# Designing a nanobody against a DUF86 protein

The target is a DUF86 domain-containing protein from Planctomycetota: MQPETRKFLYDVFQACEGLLEFTEGKNLADYKAELLLRSGVERQLMIIGEALSQAEKIDSNISNTISNIRQIVNLRNVIVHGYSTIENETIWGILQEHVPKLHEQVKILLGK

The starting nanobody, numbered sequentially rather than by an antibody scheme: EVQLVESGGGLVQAGGSLRLSCVASGITLDSFGQAWYRQPPGNERDWVATILDERGTYADSVKGRFTVSRDNAKNTLYLQMNSLEPEDTATYYCWDLTDIIWGQGTLVTVSS

Folding the sequences together gives this model.
């Protein structure tokens, strides 16, 4: 694995750690009520998408380990465009269903 | 070219059931996420349901009556609608979470 690829994957790993920390002890009602929490989550999801995009450009083989990599990268574009069609319930679902999987997959690639 | 084509709408009596289909081309529906929205006549588009991996989440107004599912082999998203009410009258649209593409929709009319 090239050093630059490893650096981007580390950025993804750290962002996943942040998301897990931000949401610890929280539920959907908290997420819907707390603007700061939503803003922090959106920022971390954008970081993840950008870092995975950069890592994939250098080493496309990471897609053999990271499932849904295209969808995760494209989620950044949905958030950035600000269409507001993505519901808080949907983002919360992504945090519950996809972030833990991504966190584990990136740990594997980093040899952690 | 990405396309989402909804079908299965029609006229149904209150208390009846319908199953909507959404066939995708140009993208592969997978475990990441898709959603159903609806637009009642003269109103804005409302979120109905989201499927992430195999887990469905629902708007309060349809919870317990509607079920979202996906058949990956057929590249098709489904919405099973039971116990239909006149308030469910709307044009129904499917949506992939990372692509901002809407189809023509499928009209559901629920009569008293």
């Amino acid at each position: 694995m090239q050093p630059e690829t490893r650096k981007f994957l580390y950025d993804v790993f750290q962002a996943c750690e942040g998301l897990l920390e931000f949401t610890e002890g929280k539920n959907l009602a908290d997420y819907k009520a707390e603007l700061l929490l939503r803003s922090g989550v959106e920022r971390q999801l954008m970081i993840i998408g950008e870092a995975l995009s950069q890592a994939e450009k250098i080493d496309s083989n990471i897609s053999n380990t990271i499932s849904n990599i295209r969808q995760i990268v494209n989620l950044r574009n949905v958030i950035v465009h600000g269409y507001s069609t993505i519901e808080n319930e949907t983002i919360w679902g992504i945090l519950q269903e996809h972030v833990p999987k991504l966190h584990e997959q990136v740990k594997i690639l980093l040899g952690k | 070219e990405v396309q989402l084509v909804e079908s299965g709408g029609g006229l149904v009596q209150a208390g009846g059931s319908l199953r909507l289909s959404c066939v995708a081309s140009g993208i592969t529906l997978d475990s990441f996420g898709q959603a159903w929205y609806r637009q009642p006549p003269g109103n804005e588009r409302d979120w109905v349901a989201t499927i992430l991996d195999e887990r469905g989440t629902y708007a309060d107004s349809v919870k317990g009556r509607f079920t979202v599912s996906r058949d990956n082999a057929k590249n098709t998203l489904y919405l099973q609608m039971n116990s239909l009410e006149p308030e469910d009258t709307a044009t129904y649209y499917c949506w992939d979470l990372t692509d901002i593409i809407w189809g023509q929709g499928t009209l559901v009319t629920v009569s008293s």

All structures and binding effects here are computed predictions, not experimental observations.

## 1. Candidate F32L

The binder's Phe32, in CDR1, packs against target Asn68, Gln71, Ile72 and His98, and makes a backbone hydrogen bond to His98. In the prediction, F32L seems to hurt binding. No reliable pose emerges; perhaps this starting interface cannot spare the ring's surface. We keep the starting design.

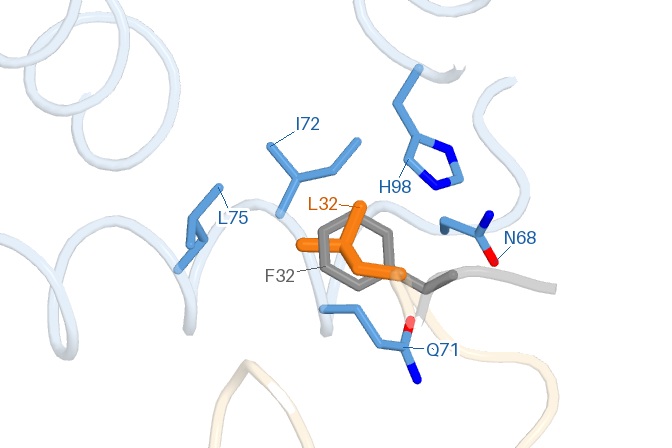
F32L near target Asn68, Gln71, Ile72, Leu75 and His98, with the old side chain gray, the new one orange and target residues blue. Only one of the repeated predictions is pictured each time, with dashes for its possible hydrogen bonds; the discussion ignores those that don't recur across predictions.

## 2. Candidate T28P/W95S

Neither Thr28 in CDR1 nor Trp95 in CDR3 touches the target consistently. With T28P/W95S on the binder, predicted binding falls below the best design so far. The pose is uncertain and contacts offer no explanation, though either substitution could disturb the binder's own structure.

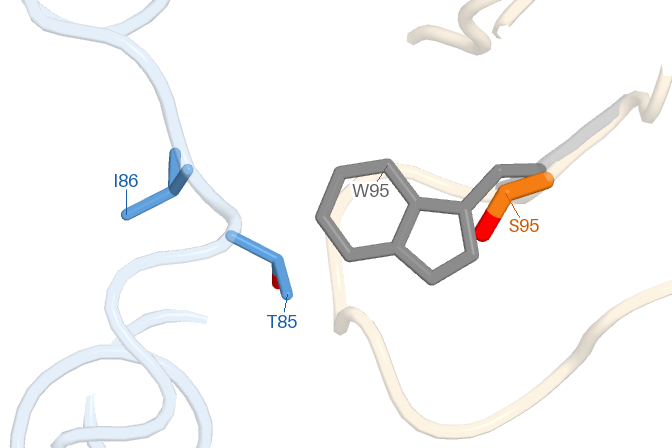
W95S overlaid on the earlier pose, near target Thr85 and Ile86.

## 3. Candidate S31H/F32Y

In CDR1, Ser31 grazes target Asn68 and His98, while Phe32 packs against both, along with Gln71 and Ile72. Predicted affinity after S31H/F32Y is reduced. The model cannot place the binder reliably. The added polar bulk may crowd this patch, but we cannot blame either substitution alone.

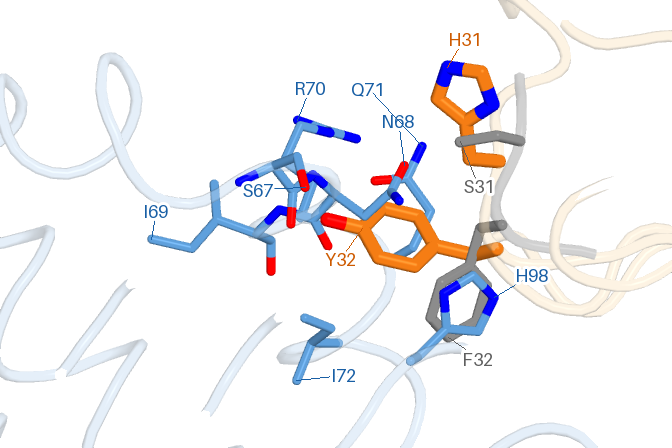
S31H/F32Y overlaid on the earlier pose, near target Asn68, Gln71, Ile72 and His98.

## 4. Candidate T98I/I100G

In CDR3, Thr98 rests on target Gln71, Asn74 and Leu75, and Ile100 on Tyr83. Introduced into the binder, T98I/I100G compromises the computed affinity. No dependable complex results. Glycine removes a packing side chain and may loosen the loop, while isoleucine may fit poorly beside polar residues.

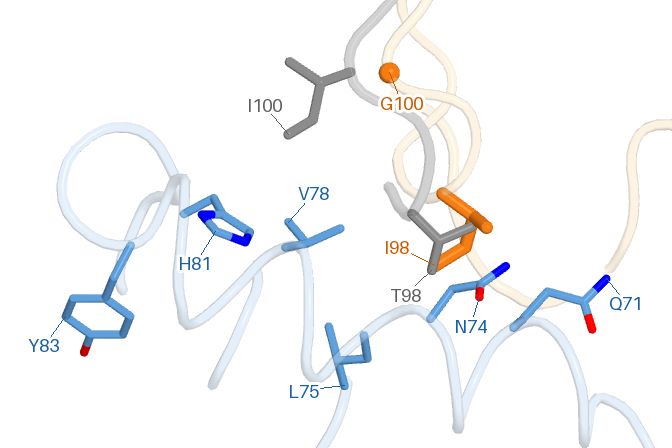
T98I/I100G near target Gln71, Asn74, Leu75 and Tyr83.

## 5. Candidate F32L/L52V

This pair changes Phe32, which sits against target Asn68, Gln71, Ile72 and His98, and CDR2's Leu52, which covers Gly93, Ile94 and Glu97. Modelled target engagement is reduced relative to the best design so far. The pose stays unresolved. Since F32L alone does the same, we learn little about valine.

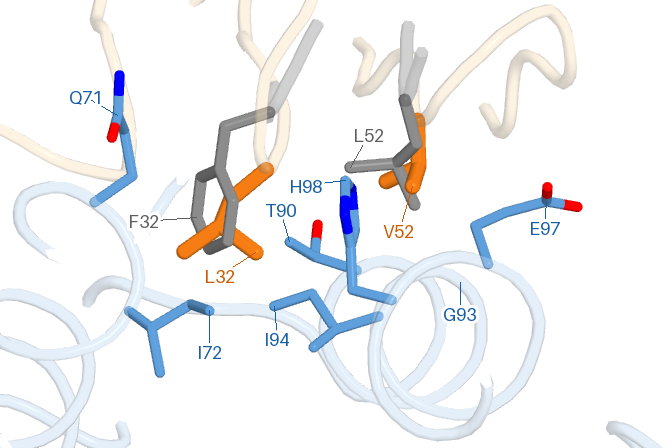
F32L/L52V near target Gln71, Ile72, Gly93, Ile94, Glu97 and His98.

## 6. Candidate T28N/L97E

The binder's Thr28 has no stable contact, whereas Leu97 in CDR3 leans on target Thr90. Computationally, T28N/L97E appears to weaken binding. There is no trustworthy pose to inspect. Burying a charge where leucine packed is a plausible cost, although Asn28 may contribute.

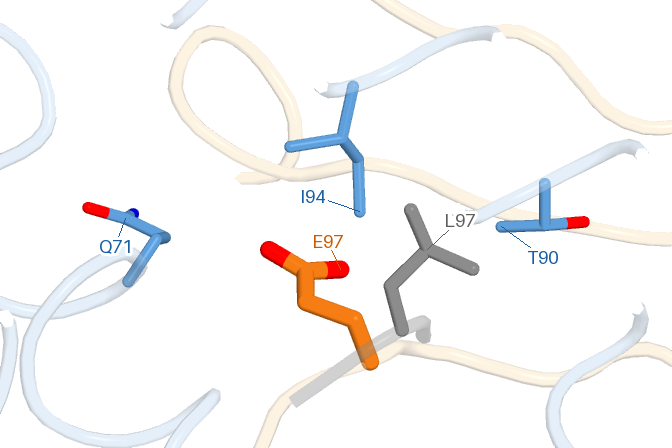
L97E overlaid on the earlier pose, near target Gln71, Thr90 and Ile94.

## 7. Candidate F32H

F32H places a smaller, polar ring where the binder's Phe32 meets target Asn68, Gln71, Ile72 and His98. Predicted binding is down against the best design so far. With no settled pose, we can only infer that a ring is not enough and that this site prefers nonpolar surface.

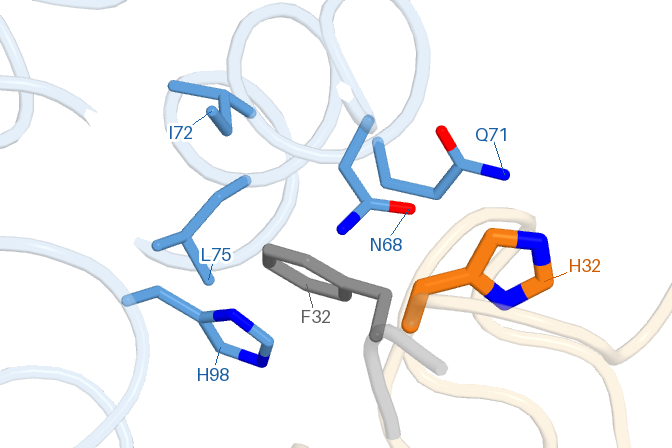
F32H overlaid on the earlier pose, near target Asn68, Gln71, Ile72, Leu75 and His98.

## 8. Candidate L52E/L97E

The binder's Leu52 lies over target Gly93, Ile94 and Glu97, and Leu97 over Thr90. After L52E/L97E, the expected affinity is lower. The binder finds no convincing placement. Both substitutions trade hydrophobic packing for charge, and Glu52 could repel target Glu97. The starting design remains our reference.

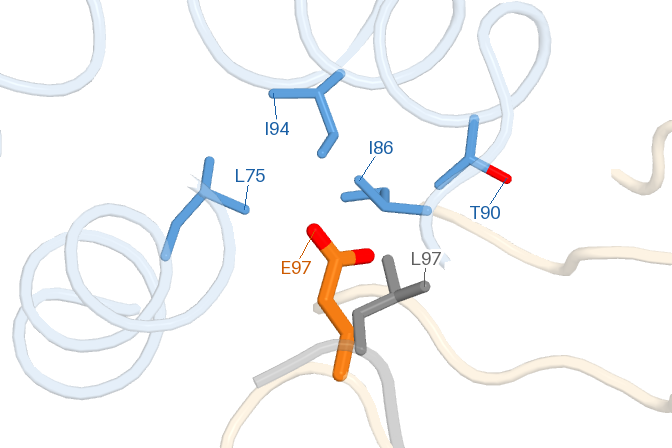
L97E overlaid on the earlier pose, near target Leu75, Ile86, Thr90 and Ile94.

## 9. Candidate T57Y

Thr57, in CDR2, makes no lasting contact with the target. Introducing T57Y greatly improves predicted affinity.

Tyr57 packs on target Gly93 and hydrogen-bonds to Glu97, while the binder's Leu97 gains contact with Ile86. Glycine leaves an open patch on a helix, and tyrosine probably suits it because the ring can cover that patch while the hydroxyl reaches a nearby carboxylate. This single substitution earns the credit, and we carry it forward.

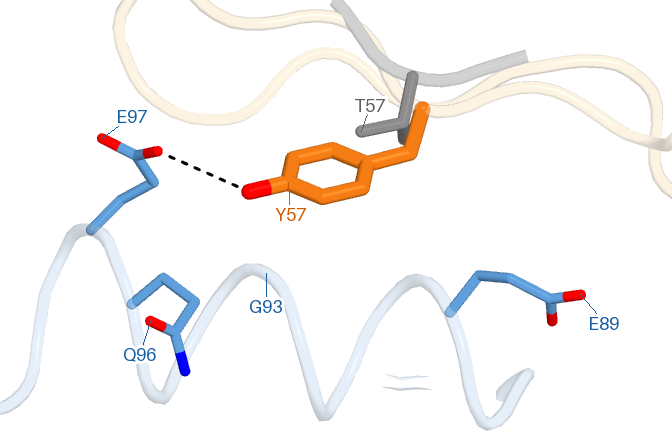
T57Y near target Glu89, Gly93, Gln96 and Glu97.

## 10. Candidate L29E/F32L

In CDR1, Leu29 has no regular target partner, and Phe32 still packs on target Asn68, Gln71, Ile72 and His98. With L29E/F32L, modelled engagement improves on the best design so far.

Glu29 makes no steady contact either. Leu32 exchanges Asn68 for Leu75 and keeps the backbone hydrogen bond to His98. Binder residues 53 and 54 gain backbone hydrogen bonds to target Glu97, though Glu54 replaces Asp53 as the like charge beside it, and Leu97 leaves Ile86.

Recall that F32L alone was unfavorable. Tyr57 may now anchor the complex enough to accommodate leucine, or Glu29 may help indirectly: context matters. We keep both substitutions.

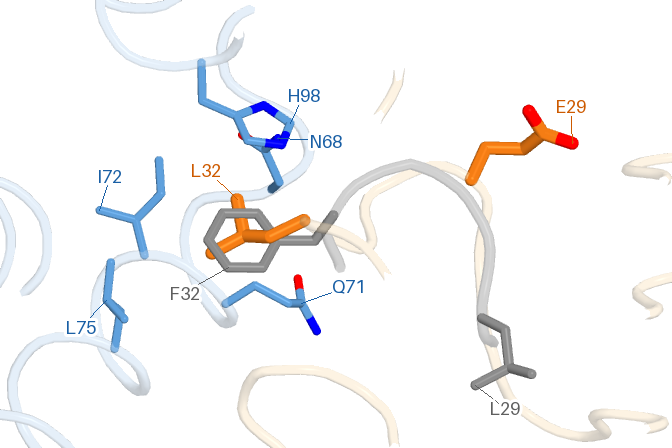
L29E/F32L near target Asn68, Gln71, Ile72, Leu75 and His98.

## 11. Candidate D30T/D53H

CDR1's Asp30 now rests against target Ser67 and Asn68. CDR2's Asp53 forms a salt bridge with Lys101 and a backbone hydrogen bond to Glu97. In the model, D30T/D53H seems to hurt binding.

Thr30 makes backbone hydrogen bonds to Asn68 and Gln71. His53 packs on Glu97, His98 and Lys101, hydrogen-bonding to His98 and Lys101. However, the salt bridge disappears, Leu32 leaves target Leu75, Leu52 leaves Ile94, and Glu54 loses its bond to Glu97. The new polar contacts may not repay these losses, and we discard the pair.

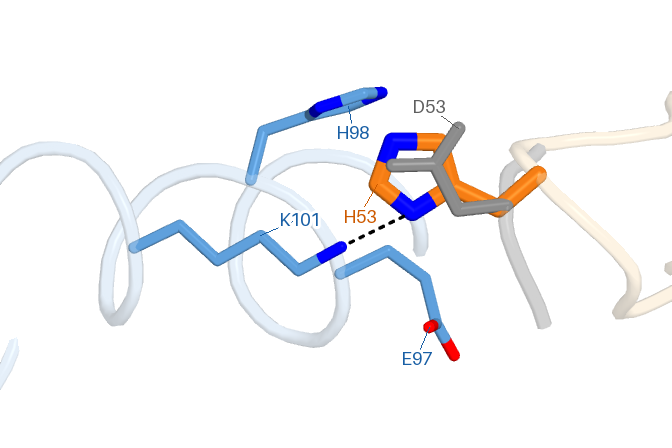
D53H near target Glu97, His98 and Lys101.

## 12. Candidate G33L/L52V

Gly33 in CDR1 lacks a steady contact, while Leu52 packs on target Gly93, Ile94 and Glu97. With G33L/L52V on the binder, predicted binding rises above the best design so far.

Leu33 reaches target Thr90 and Ile94, and Val52 retains leucine's partners. CDR1 also resettles: Glu29 and Asp30 engage Asn68, while Leu32 leaves Ile72 and Leu75 and moves its backbone hydrogen bond from His98 to Gln71. Leu33 plausibly fills empty space, with the smaller valine making room, but their effects are not separated. Both go forward.

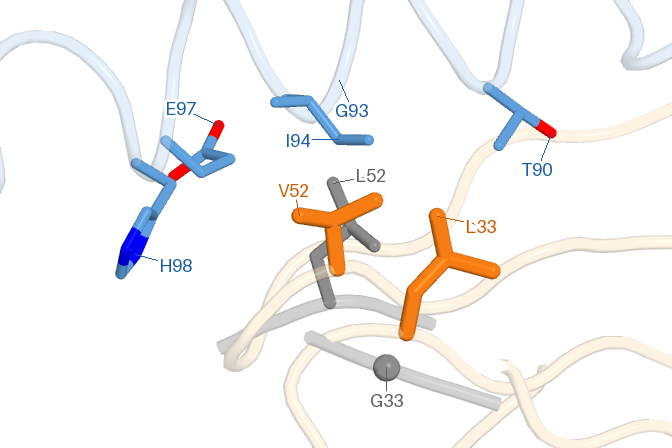
G33L/L52V near target Thr90, Gly93, Ile94, Glu97 and His98.

## 13. Candidate T98V/D99F

In CDR3, Thr98 now packs on target Gln71 and makes backbone hydrogen bonds to Arg70 and Asn74, and Asp99 forms a salt bridge with Arg70. Computed affinity after T98V/D99F is reduced.

Val98 packs on Arg70 and Gln71 but keeps only the bond to Asn74, and Phe99 merely brushes Asn74. Elsewhere, CDR1 loosens from Asn68, Val52 slips from Ile94 toward His98, and Asp53 approaches the like-charged Glu97. This polar edge probably rewards charge pairing more than hydrophobic bulk. Neither substitution is kept.

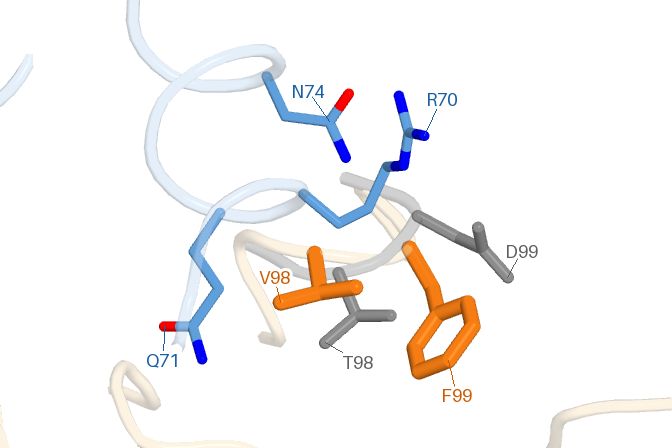
T98V/D99F near target Arg70, Gln71 and Asn74.

## 14. Candidate T50I/Y57S

In CDR2, Thr50 packs against and hydrogen-bonds to target Thr90, while Tyr57 covers Gly93 and bonds to Glu97. Introducing T50I/Y57S severely compromises predicted affinity.

No credible pose remains. Isoleucine lacks threonine's hydroxyl, and serine is probably too short to do tyrosine's job. This agrees with candidate 9, although the damage cannot be divided between the substitutions. We reject both.

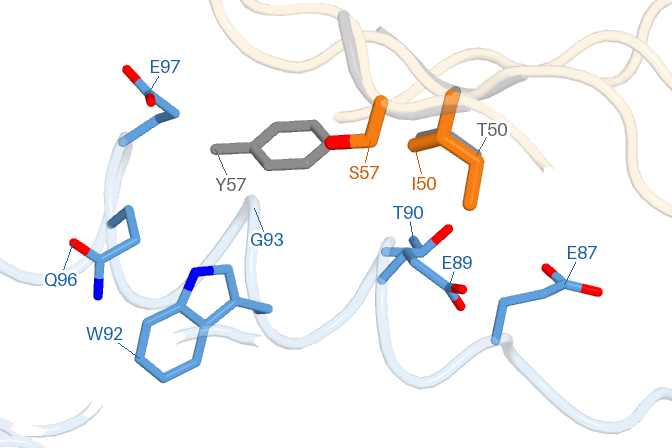
T50I/Y57S overlaid on the earlier pose, near target Thr90, Gly93 and Glu97.

## 15. Candidate S31P/D53T

The binder's Ser31 only skims target Asn68 and Gln71, and Asp53 now only skims Glu97 and His98. With S31P/D53T, modelled engagement improves relative to the best design so far.

Pro31 and Thr53 remain peripheral, and Leu32 gains packing on target Ile94, so direct contacts explain little. Proline may stiffen CDR1, and threonine removes a negative charge near Glu97. Yet candidate 11 also removed that charge without a net gain, so these reasons stay tentative. We retain the pair.

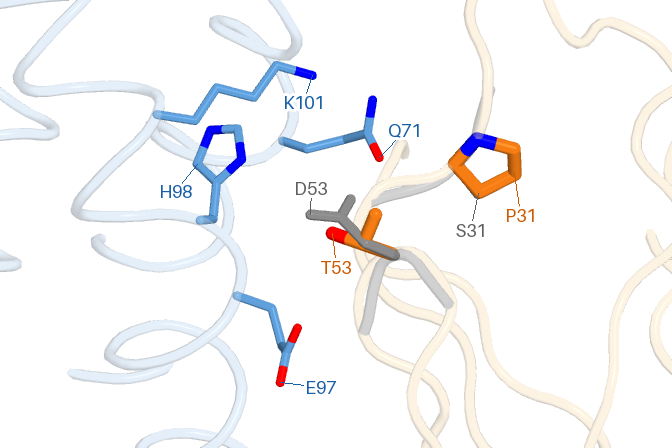
S31P/D53T near target Gln71, Glu97, His98 and Lys101.

## 16. Candidate L32Y/L97T

The binder's Leu32 packs on target Asn68, Gln71, Ile94 and His98, with a backbone hydrogen bond to Gln71. Leu97 now lies against Gln71, Asn74 and Leu75, with a backbone hydrogen bond to Asn74. In the prediction, L32Y/L97T hurts binding badly.

Tyr32 retains only packing on Gln71 and His98, and Thr97 touches Val78 instead of leucine's partners. Glu29 leaves Asn68, and Leu33 and Val52 both lose Ile94. A bulkier residue at 32 and a shorter one at 97 probably unseat the hydrophobic center. We keep both leucines.

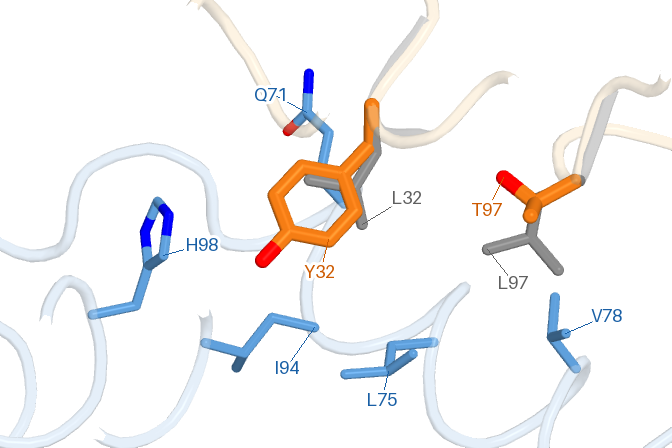
L32Y/L97T, with the old binder overlaid on the new pose, near target Gln71, Leu75, Val78, Ile94 and His98.

## What the target wants from a binder

Candidate 15 is the best overall, carrying L29E/S31P/F32L/G33L/L52V/D53T/T57Y. It has a confidently modelled interface and is predicted to bind far better than the start.

Its sequence is: EVQLVESGGGLVQAGGSLRLSCVASGITEDPLLQAWYRQPPGNERDWVATIVTERGYYADSVKGRFTVSRDNAKNTLYLQMNSLEPEDTATYYCWDLTDIIWGQGTLVTVSS

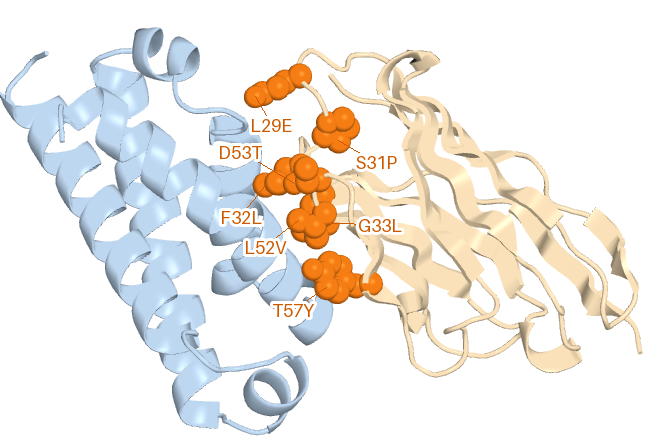
The final complex, with the target pale blue, the binder pale orange and side chains that differ from the start as orange spheres.

The predictions favor a binder that spans two helical stretches of the target, Arg70 to Val78 and Glu89 to His98. The clearest preference is for tyrosine at binder position 57, covering target Gly93 and hydrogen-bonding to Glu97. Aliphatic side chains suit the center: Leu32, Leu33 and Val52 gather around target Ile94, Leu97 meets Leu75, and Ile100 meets Val78. Leucine at 32 is favored only in the company of other substitutions.

Around that center, the models favor matched polar partners. Binder Thr50 pairs with target Thr90, Arg55 with Glu97, Asp99 with Arg70, and framework Tyr37 with Glu87, beside the packing of Trp47. Glu29 and Asp30 hold the target's Asn68 loop, and Thr98 makes backbone hydrogen bonds to Arg70 and Asn74.

Although much of the evidence comes from paired substitutions, the predictions argue against polar rings at 32, glutamate at 52 or 97, shortening residues 57, 97 or 100, and replacing the polar side chains at 50, 98 and 99 with hydrophobic ones.